A binder for this site on the DUF1858 domain-containing protein faces a mixed surface. Arginines and lysines lie close to an aspartate and among nonpolar side chains, so a group that suits one neighbor may be at odds with the next. All structures and binding outcomes here are computed, with no measurements behind them.

Target sequence: MTVYYTIMGYFPVLRRKMDAEFKRVGFKNIKEKRWFLNKVLGKAPYLSNMSIMEMERVISELQKYNNVSEIE

Starting minibinder, 94 residues: SVISELEDDIDELKELENNPDAGEKIFRIGMDSLNSIQAALLQAKGNPKLSKELKKFIKNMQKLLANFKKIPKEAPKLFMKELRKAVKVLKKNQ

Here is the predicted structure of the unmutated complex.
Amino acid sequence: MTVYYTIMGYFPVLRRKMDAEFKRVGFKNIKEKRWFLNKVLGKAPYLSNMSIMEMERVISELQKYNNVSEIE
Amino acid sequence: SVISELEDDIDELKELENNPDAGEKIFRIGMDSLNSIQAALLQAKGNPKLSKELKKFIKNMQKLLANFKKIPKEAPKLFMKELRKAVKVLKKNQ
């Protein structure tokens, strides 16, 4: 229910979307995810400690790829 | 998926479990993992046995989080123990 998600805040929505994008692209573990965080953000914050803006940026970058092998 | 979210949380807690200055980060991971289990409960609609187990994990996590300030050194291991049980149950019901 969309109204219910608005009441619960935006962070869990973005965390779930970011996880889905990592899985779709083929990231397998936290080390690979932290590598990508460093690449995009210049730092690798703990996933639960990321800001909304940081998660949106990472999601946007993940959406450019279909497979982790495409990322140099 | 909720399983991969929880597995990431477990790994992050393991990195922080012996760091005395990581209390706020550990608490946030605990809160986020609770949110993940709650999302799994919503997805478990129509599976009463799974729903009952997930409600138990939610209750246990809420109790641990409410007592966090009393058990800051023990909390990461207690969180990990509860989350590992939740992952096991979720994998069994995939």

Each variant is made from the best design so far and compared with it. Mutations are always in the binder, and target residues are marked as such.

## Variant 1

Asp32, on binder helix 2, forms a salt bridge with target Arg15 and a hydrogen bond with target Ser48. What does Asp32Lys do?

Prediction: Computed binding goes down, and the binder cannot be placed reliably. Lysine's positive charge is probably repelled by target Arg15.

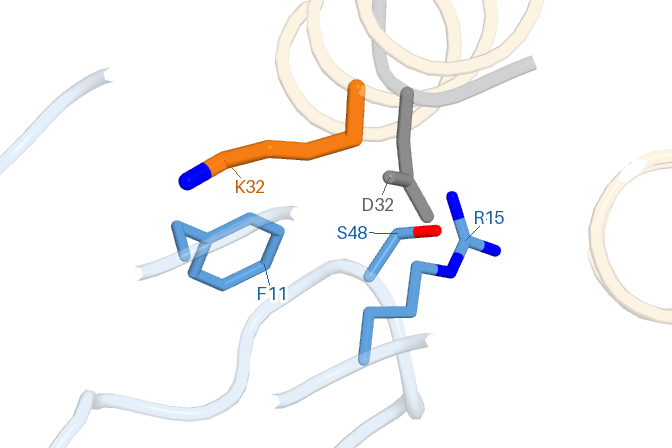
Asp32Lys near target Phe11, Arg15 and Ser48, with the old side chain gray, the new one orange and target residues blue. These views use one predicted model apiece and draw its polar contacts as dashes; some don't hold up in repeat predictions, and the text doesn't count them.

## Variant 2

Binder Ser1 makes a backbone hydrogen bond to target Asp19. On helix 1, Glu5 pairs with target Arg16, and Asp11 rests against target Ile30. How do Ser1Asn, Glu5Pro and Asp11Asn fare together?

Prediction: The variant comes out behind, with no dependable structure for the complex. Proline may disturb the helix, though its effect is not isolated.

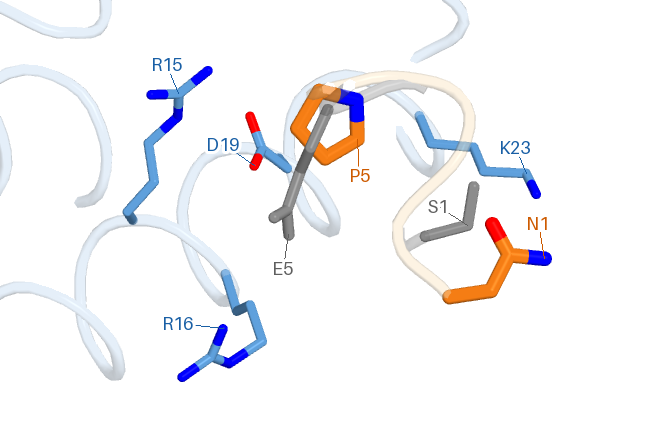
Glu5Pro and Ser1Asn beside target Arg15, Arg16, Asp19 and Lys23.

## Variant 3

Binder Glu12 forms a salt bridge with target Arg34, Glu15 hydrogen-bonds to target Tyr46, and Asp32 pairs with target Arg15. What follows from Glu12Val, Glu15Val and Asp32Tyr?

Prediction: Computed binding drops sharply, leaving the new contacts uncertain. Removing three acids plausibly spoils the match to a largely basic site.

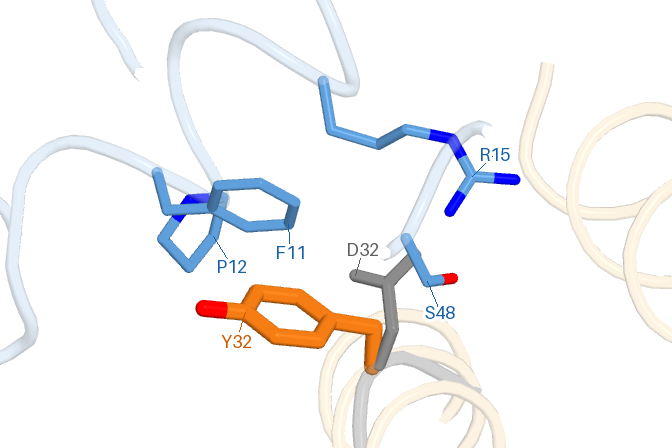
Asp32Tyr laid onto the earlier design's pose, near target Phe11, Pro12, Arg15 and Ser48.

## Variant 4

Binder Asp8 lies against target Ile30 and Leu47 and pairs with target Lys33, while Ser1 bonds to target Asp19. What is the effect of Ser1Thr with Asp8Leu?

Prediction: This pair falls far behind, and no trustworthy arrangement emerges. Leucine might suit the nonpolar neighbors, but it cannot replace the salt bridge. The threonine could also contribute.

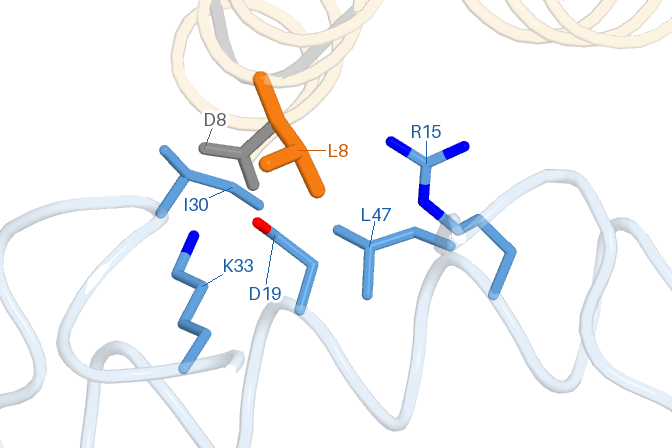
Asp8Leu laid onto the earlier design's pose, among target Asp19, Ile30, Lys33 and Leu47.

## Variant 5

Ser4, on binder helix 1, hydrogen-bonds to target Asp19. How does Ser4Lys compare?

Prediction: Computed binding goes down steeply, and the binder's placement is unclear. Although lysine could attract the aspartate, it may be too long for a contact made by a small hydroxyl.

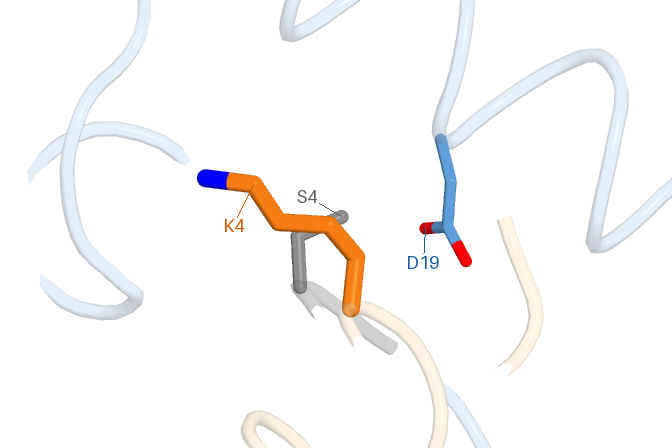
Ser4Lys beside target Asp19.

## Variant 6

On binder helix 2, Asn35 only grazes target Pro12 and Arg16, and Ser36 just reaches that arginine. What happens with Asn35Gln and Ser36Trp?

Prediction: The variant lands far behind. The added bulk may not fit, but there is no reliable structure to show this.

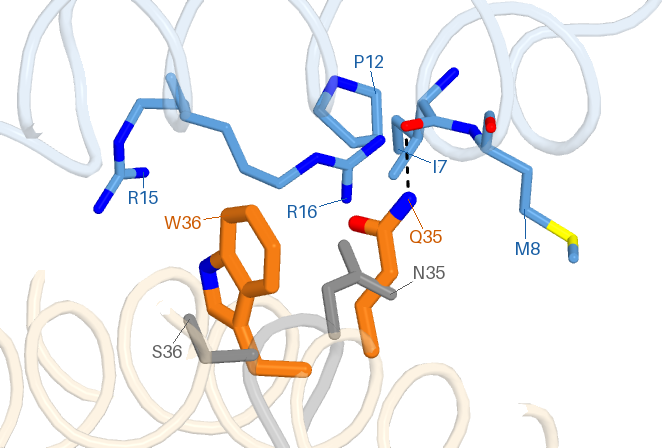
Ser36Trp and Asn35Gln near target Ile7, Pro12 and Arg16.

## Variant 7

Binder Asp8 and Asp9 form salt bridges with target Lys33 and Arg15, respectively, and binder Ser36 skims target Arg16. Where do Asp8Trp, Asp9His and Ser36Tyr lead?

Prediction: There is a large fall in computed binding, with the complex left unresolved. Lost charge pairs and crowding by the rings are both plausible causes. The starting design remains the best so far.

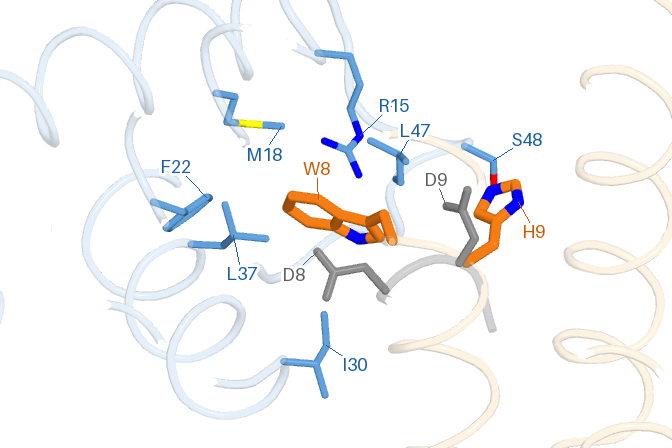
Asp8Trp and Asp9His among target Arg15, Phe22, Ile30 and Leu47.

## Variant 8

Ala39, on binder helix 2, makes only glancing contact with target Arg16. What does Ala39Tyr do?

Prediction: Computed binding goes up greatly, and the mutation is carried forward. The tyrosine lies against target Ile7 and Arg16, probably covering surface that alanine cannot reach. Binder Asn35 gains contacts with target Pro12 and Arg16, and binder Gln38 meets target Ile7, although binder Glu5 loses its salt bridge.

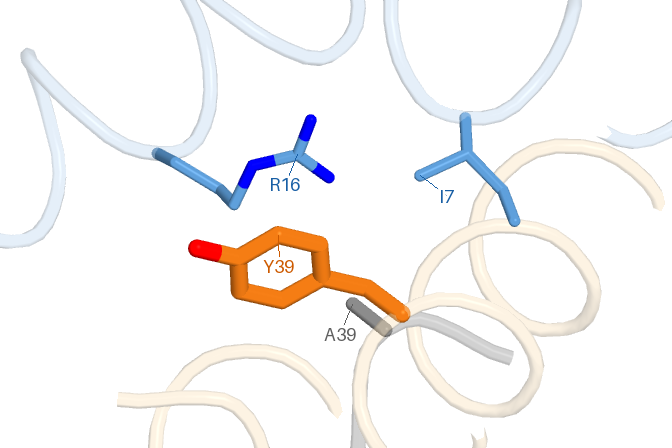
Ala39Tyr beside target Ile7 and Arg16.

## Variant 9

Lys25, on binder helix 2, rests against target Tyr46 and Asn49. How does reversing its charge with Lys25Glu turn out?

Prediction: It comes out behind and is dropped. Glutamate only brushes target Ser48 and Asn49. The lost packing may outweigh a new hydrogen bond from binder Arg28 to target Asn49.

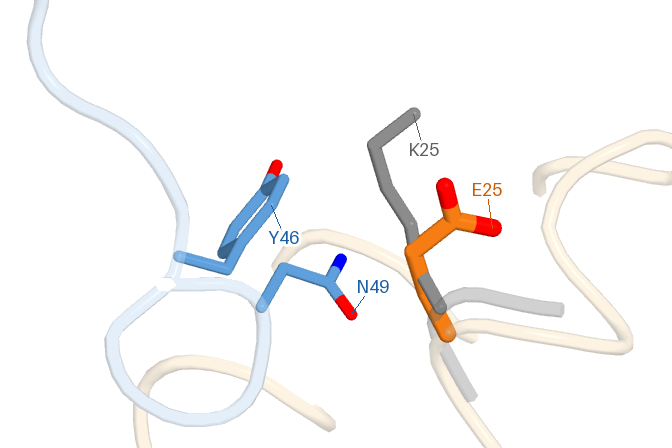
Lys25Glu beside target Tyr46 and Asn49.

## Variant 10

Binder Glu5 now touches target Arg15 and the like-charged target Asp19. Binder Asn35 contacts target Ile7 and Pro12 and hydrogen-bonds to target Arg16 and the backbone of target Thr6. What comes of Glu5Met with Asn35Tyr?

Prediction: Computed binding rises, making this the best design so far. Methionine lies across target Arg15, Arg16 and Asp19, while tyrosine keeps only the contact with target Pro12. Relief of charge repulsion at position 5 is a likely reason, though the two mutations are not separated here.

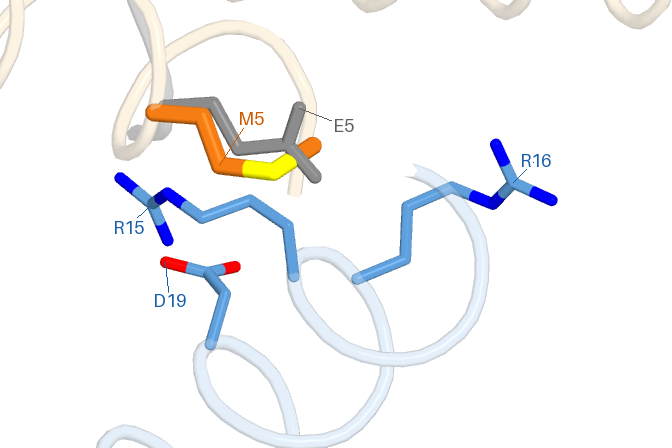
Glu5Met among target Arg15, Arg16 and Asp19.

## Variant 11

Binder Lys25 touches target Tyr46 and Asn49, and binder Asp32 still pairs with target Arg15. What is the result of Lys25Ala with Asp32Val?

Prediction: Computed binding is about level, and neither mutation is kept. Alanine scarcely reaches target Asn49, but valine settles against target Phe11 and Ser48, and binder Asp9 picks up a salt bridge to target Arg15. These contacts may offset the losses.

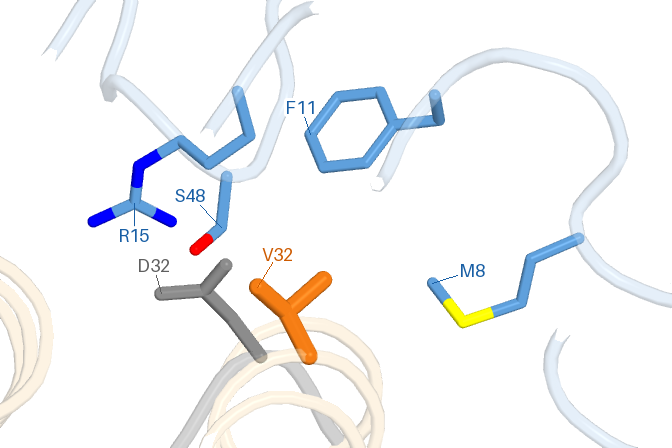
Asp32Val near target Met8, Phe11, Arg15 and Ser48.

## Variant 12

Binder Met5 spans target Arg15, Arg16 and Asp19. On helix 2, Arg28 touches target Asn49 and Ile29 touches target Ser48. How do Met5Trp, Arg28Gln and Ile29Gln fare?

Prediction: They come out far behind, without a credible model of the complex. Tryptophan may be too bulky, or the glutamines may undo packing along helix 2.

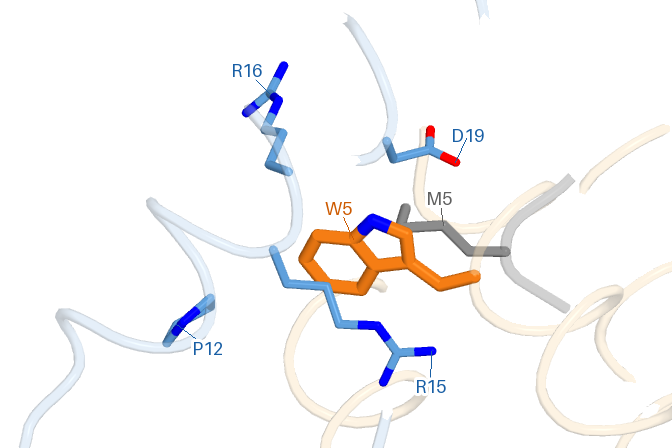
Met5Trp near target Pro12, Arg15, Arg16 and Asp19.

## Variant 13

Binder Asp11, Arg28 and Tyr35 contact target Ile30, Asn49 and Pro12, respectively. What happens with Asp11Ala, Arg28Lys and Tyr35Asn?

Prediction: The variant comes out ahead, and all three are carried forward. Alanine still touches target Ile30, while lysine has little contact. The restored asparagine hydrogen-bonds to the backbone of target Thr6 and fits against target Ile7 and Pro12. That fit may explain the gain, but the other mutations could share the credit.

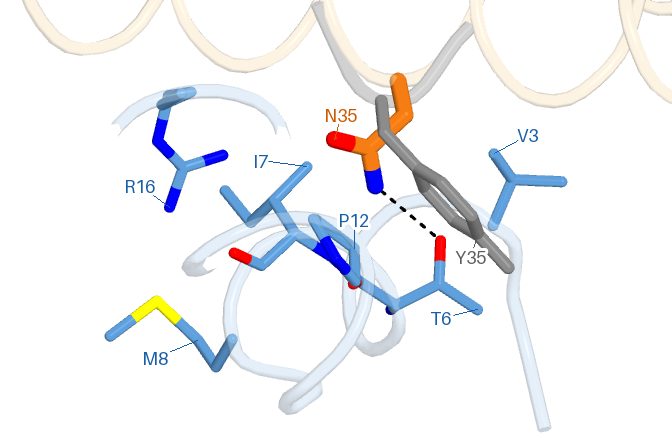
Tyr35Asn among target Thr6, Ile7, Pro12 and Arg16.

## Variant 14

Binder Asp8 pairs with target Lys33, and binder Asp9 and Asp32 both pair with target Arg15. What do Asp8Tyr, Asp9Asn and Asp32His do together?

Prediction: Computed binding goes far down, and the new contacts cannot be assigned. The likely cost is taking these acidic partners from both basic residues at once.

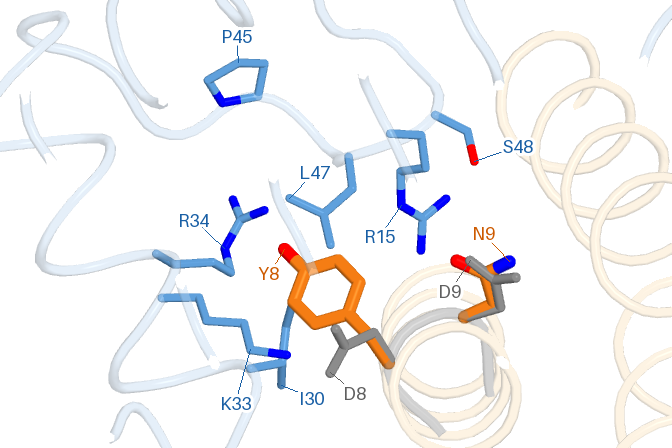
Asp8Tyr and Asp9Asn laid onto the earlier design's pose, near target Arg15, Ile30, Lys33 and Leu47.

## Variant 15

Binder Met5 lies against target Arg15, Arg16 and Asp19, with a backbone hydrogen bond to the first. How does Met5Gln compare?

Prediction: Glutamine comes out behind. It keeps the hydrogen bond but loses the packing against target Arg15. Since the two side chains are similar in length, methionine's nonpolar character probably matters.

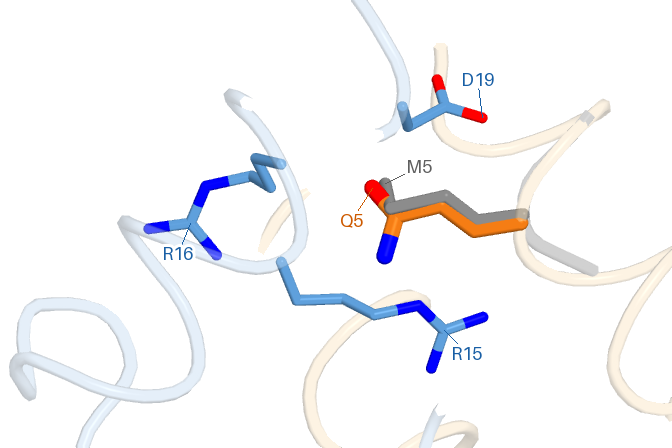
Met5Gln among target Arg15, Arg16 and Asp19.

## Variant 16

Binder Asp9 pairs with target Arg15, Ala11 touches target Ile30, and Asn35 bonds to the backbone of target Thr6. What follows from Asp9Glu, Ala11Leu and Asn35Met?

Prediction: Computed binding goes down. Glutamate and leucine preserve the old contacts, while methionine meets target Met8, Phe11 and Pro12 but cannot make asparagine's hydrogen bond. That loss is a plausible cause, though it is not tested alone.

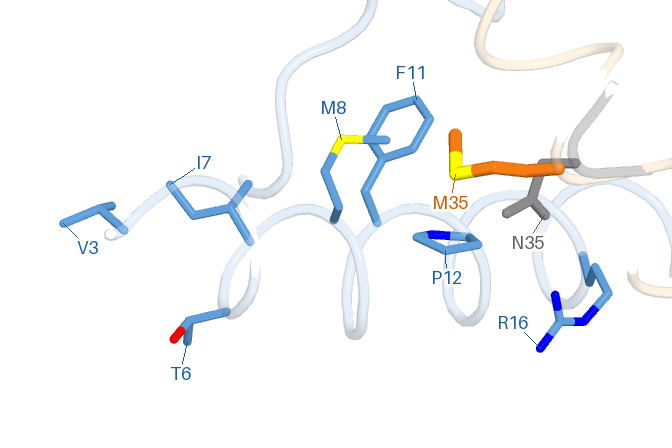
Asn35Met among target Thr6, Met8, Phe11 and Pro12.

## The overall best design

Variant 13 is the overall best, far ahead of the start in predicted binding. Its net mutations are Glu5Met, Asp11Ala, Arg28Lys and Ala39Tyr.

Final sequence: SVISMLEDDIAELKELENNPDAGEKIFKIGMDSLNSIQYALLQAKGNPKLSKELKKFIKNMQKLLANFKKIPKEAPKLFMKELRKAVKVLKKNQ

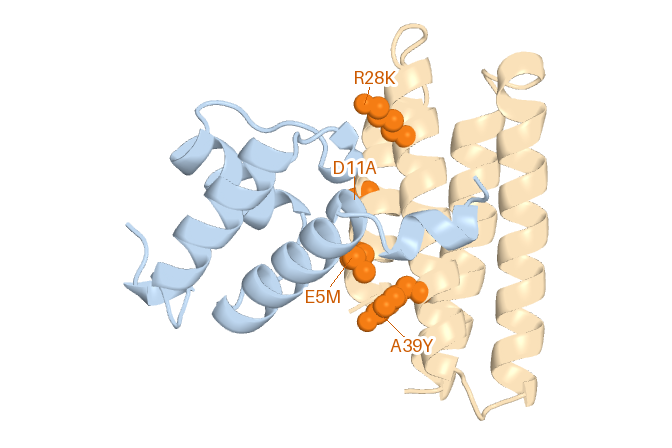
The whole final complex, with the target pale blue, the binder pale orange and side chains that differ from the start as orange spheres.

## What this target wants

On binder helix 1, the predictions favor a small hydrogen-bonding residue at position 4 and a flexible, nonpolar one at position 5, both beside target Asp19. They also favor keeping the acids at 8, 9 and 12, which pair with target Lys33, Arg15 and Arg34, and at 15, which bonds to target Tyr46. The evidence for these acids comes only from combined mutations.

On helix 2, the clearest predicted gain comes from tyrosine at 39, against target Arg16. Asparagine is favored at 35, where it reaches the target backbone, and lysine is preferred to glutamate at 25. Position 32 suits aspartate, although valine is tolerated alongside Lys25Ala.

The predictions argue against lysine at 4 or 32 and against removing several salt-bridging acids together. Less directly, they discourage proline or tryptophan at 5 and bulky side chains at 8 or 36.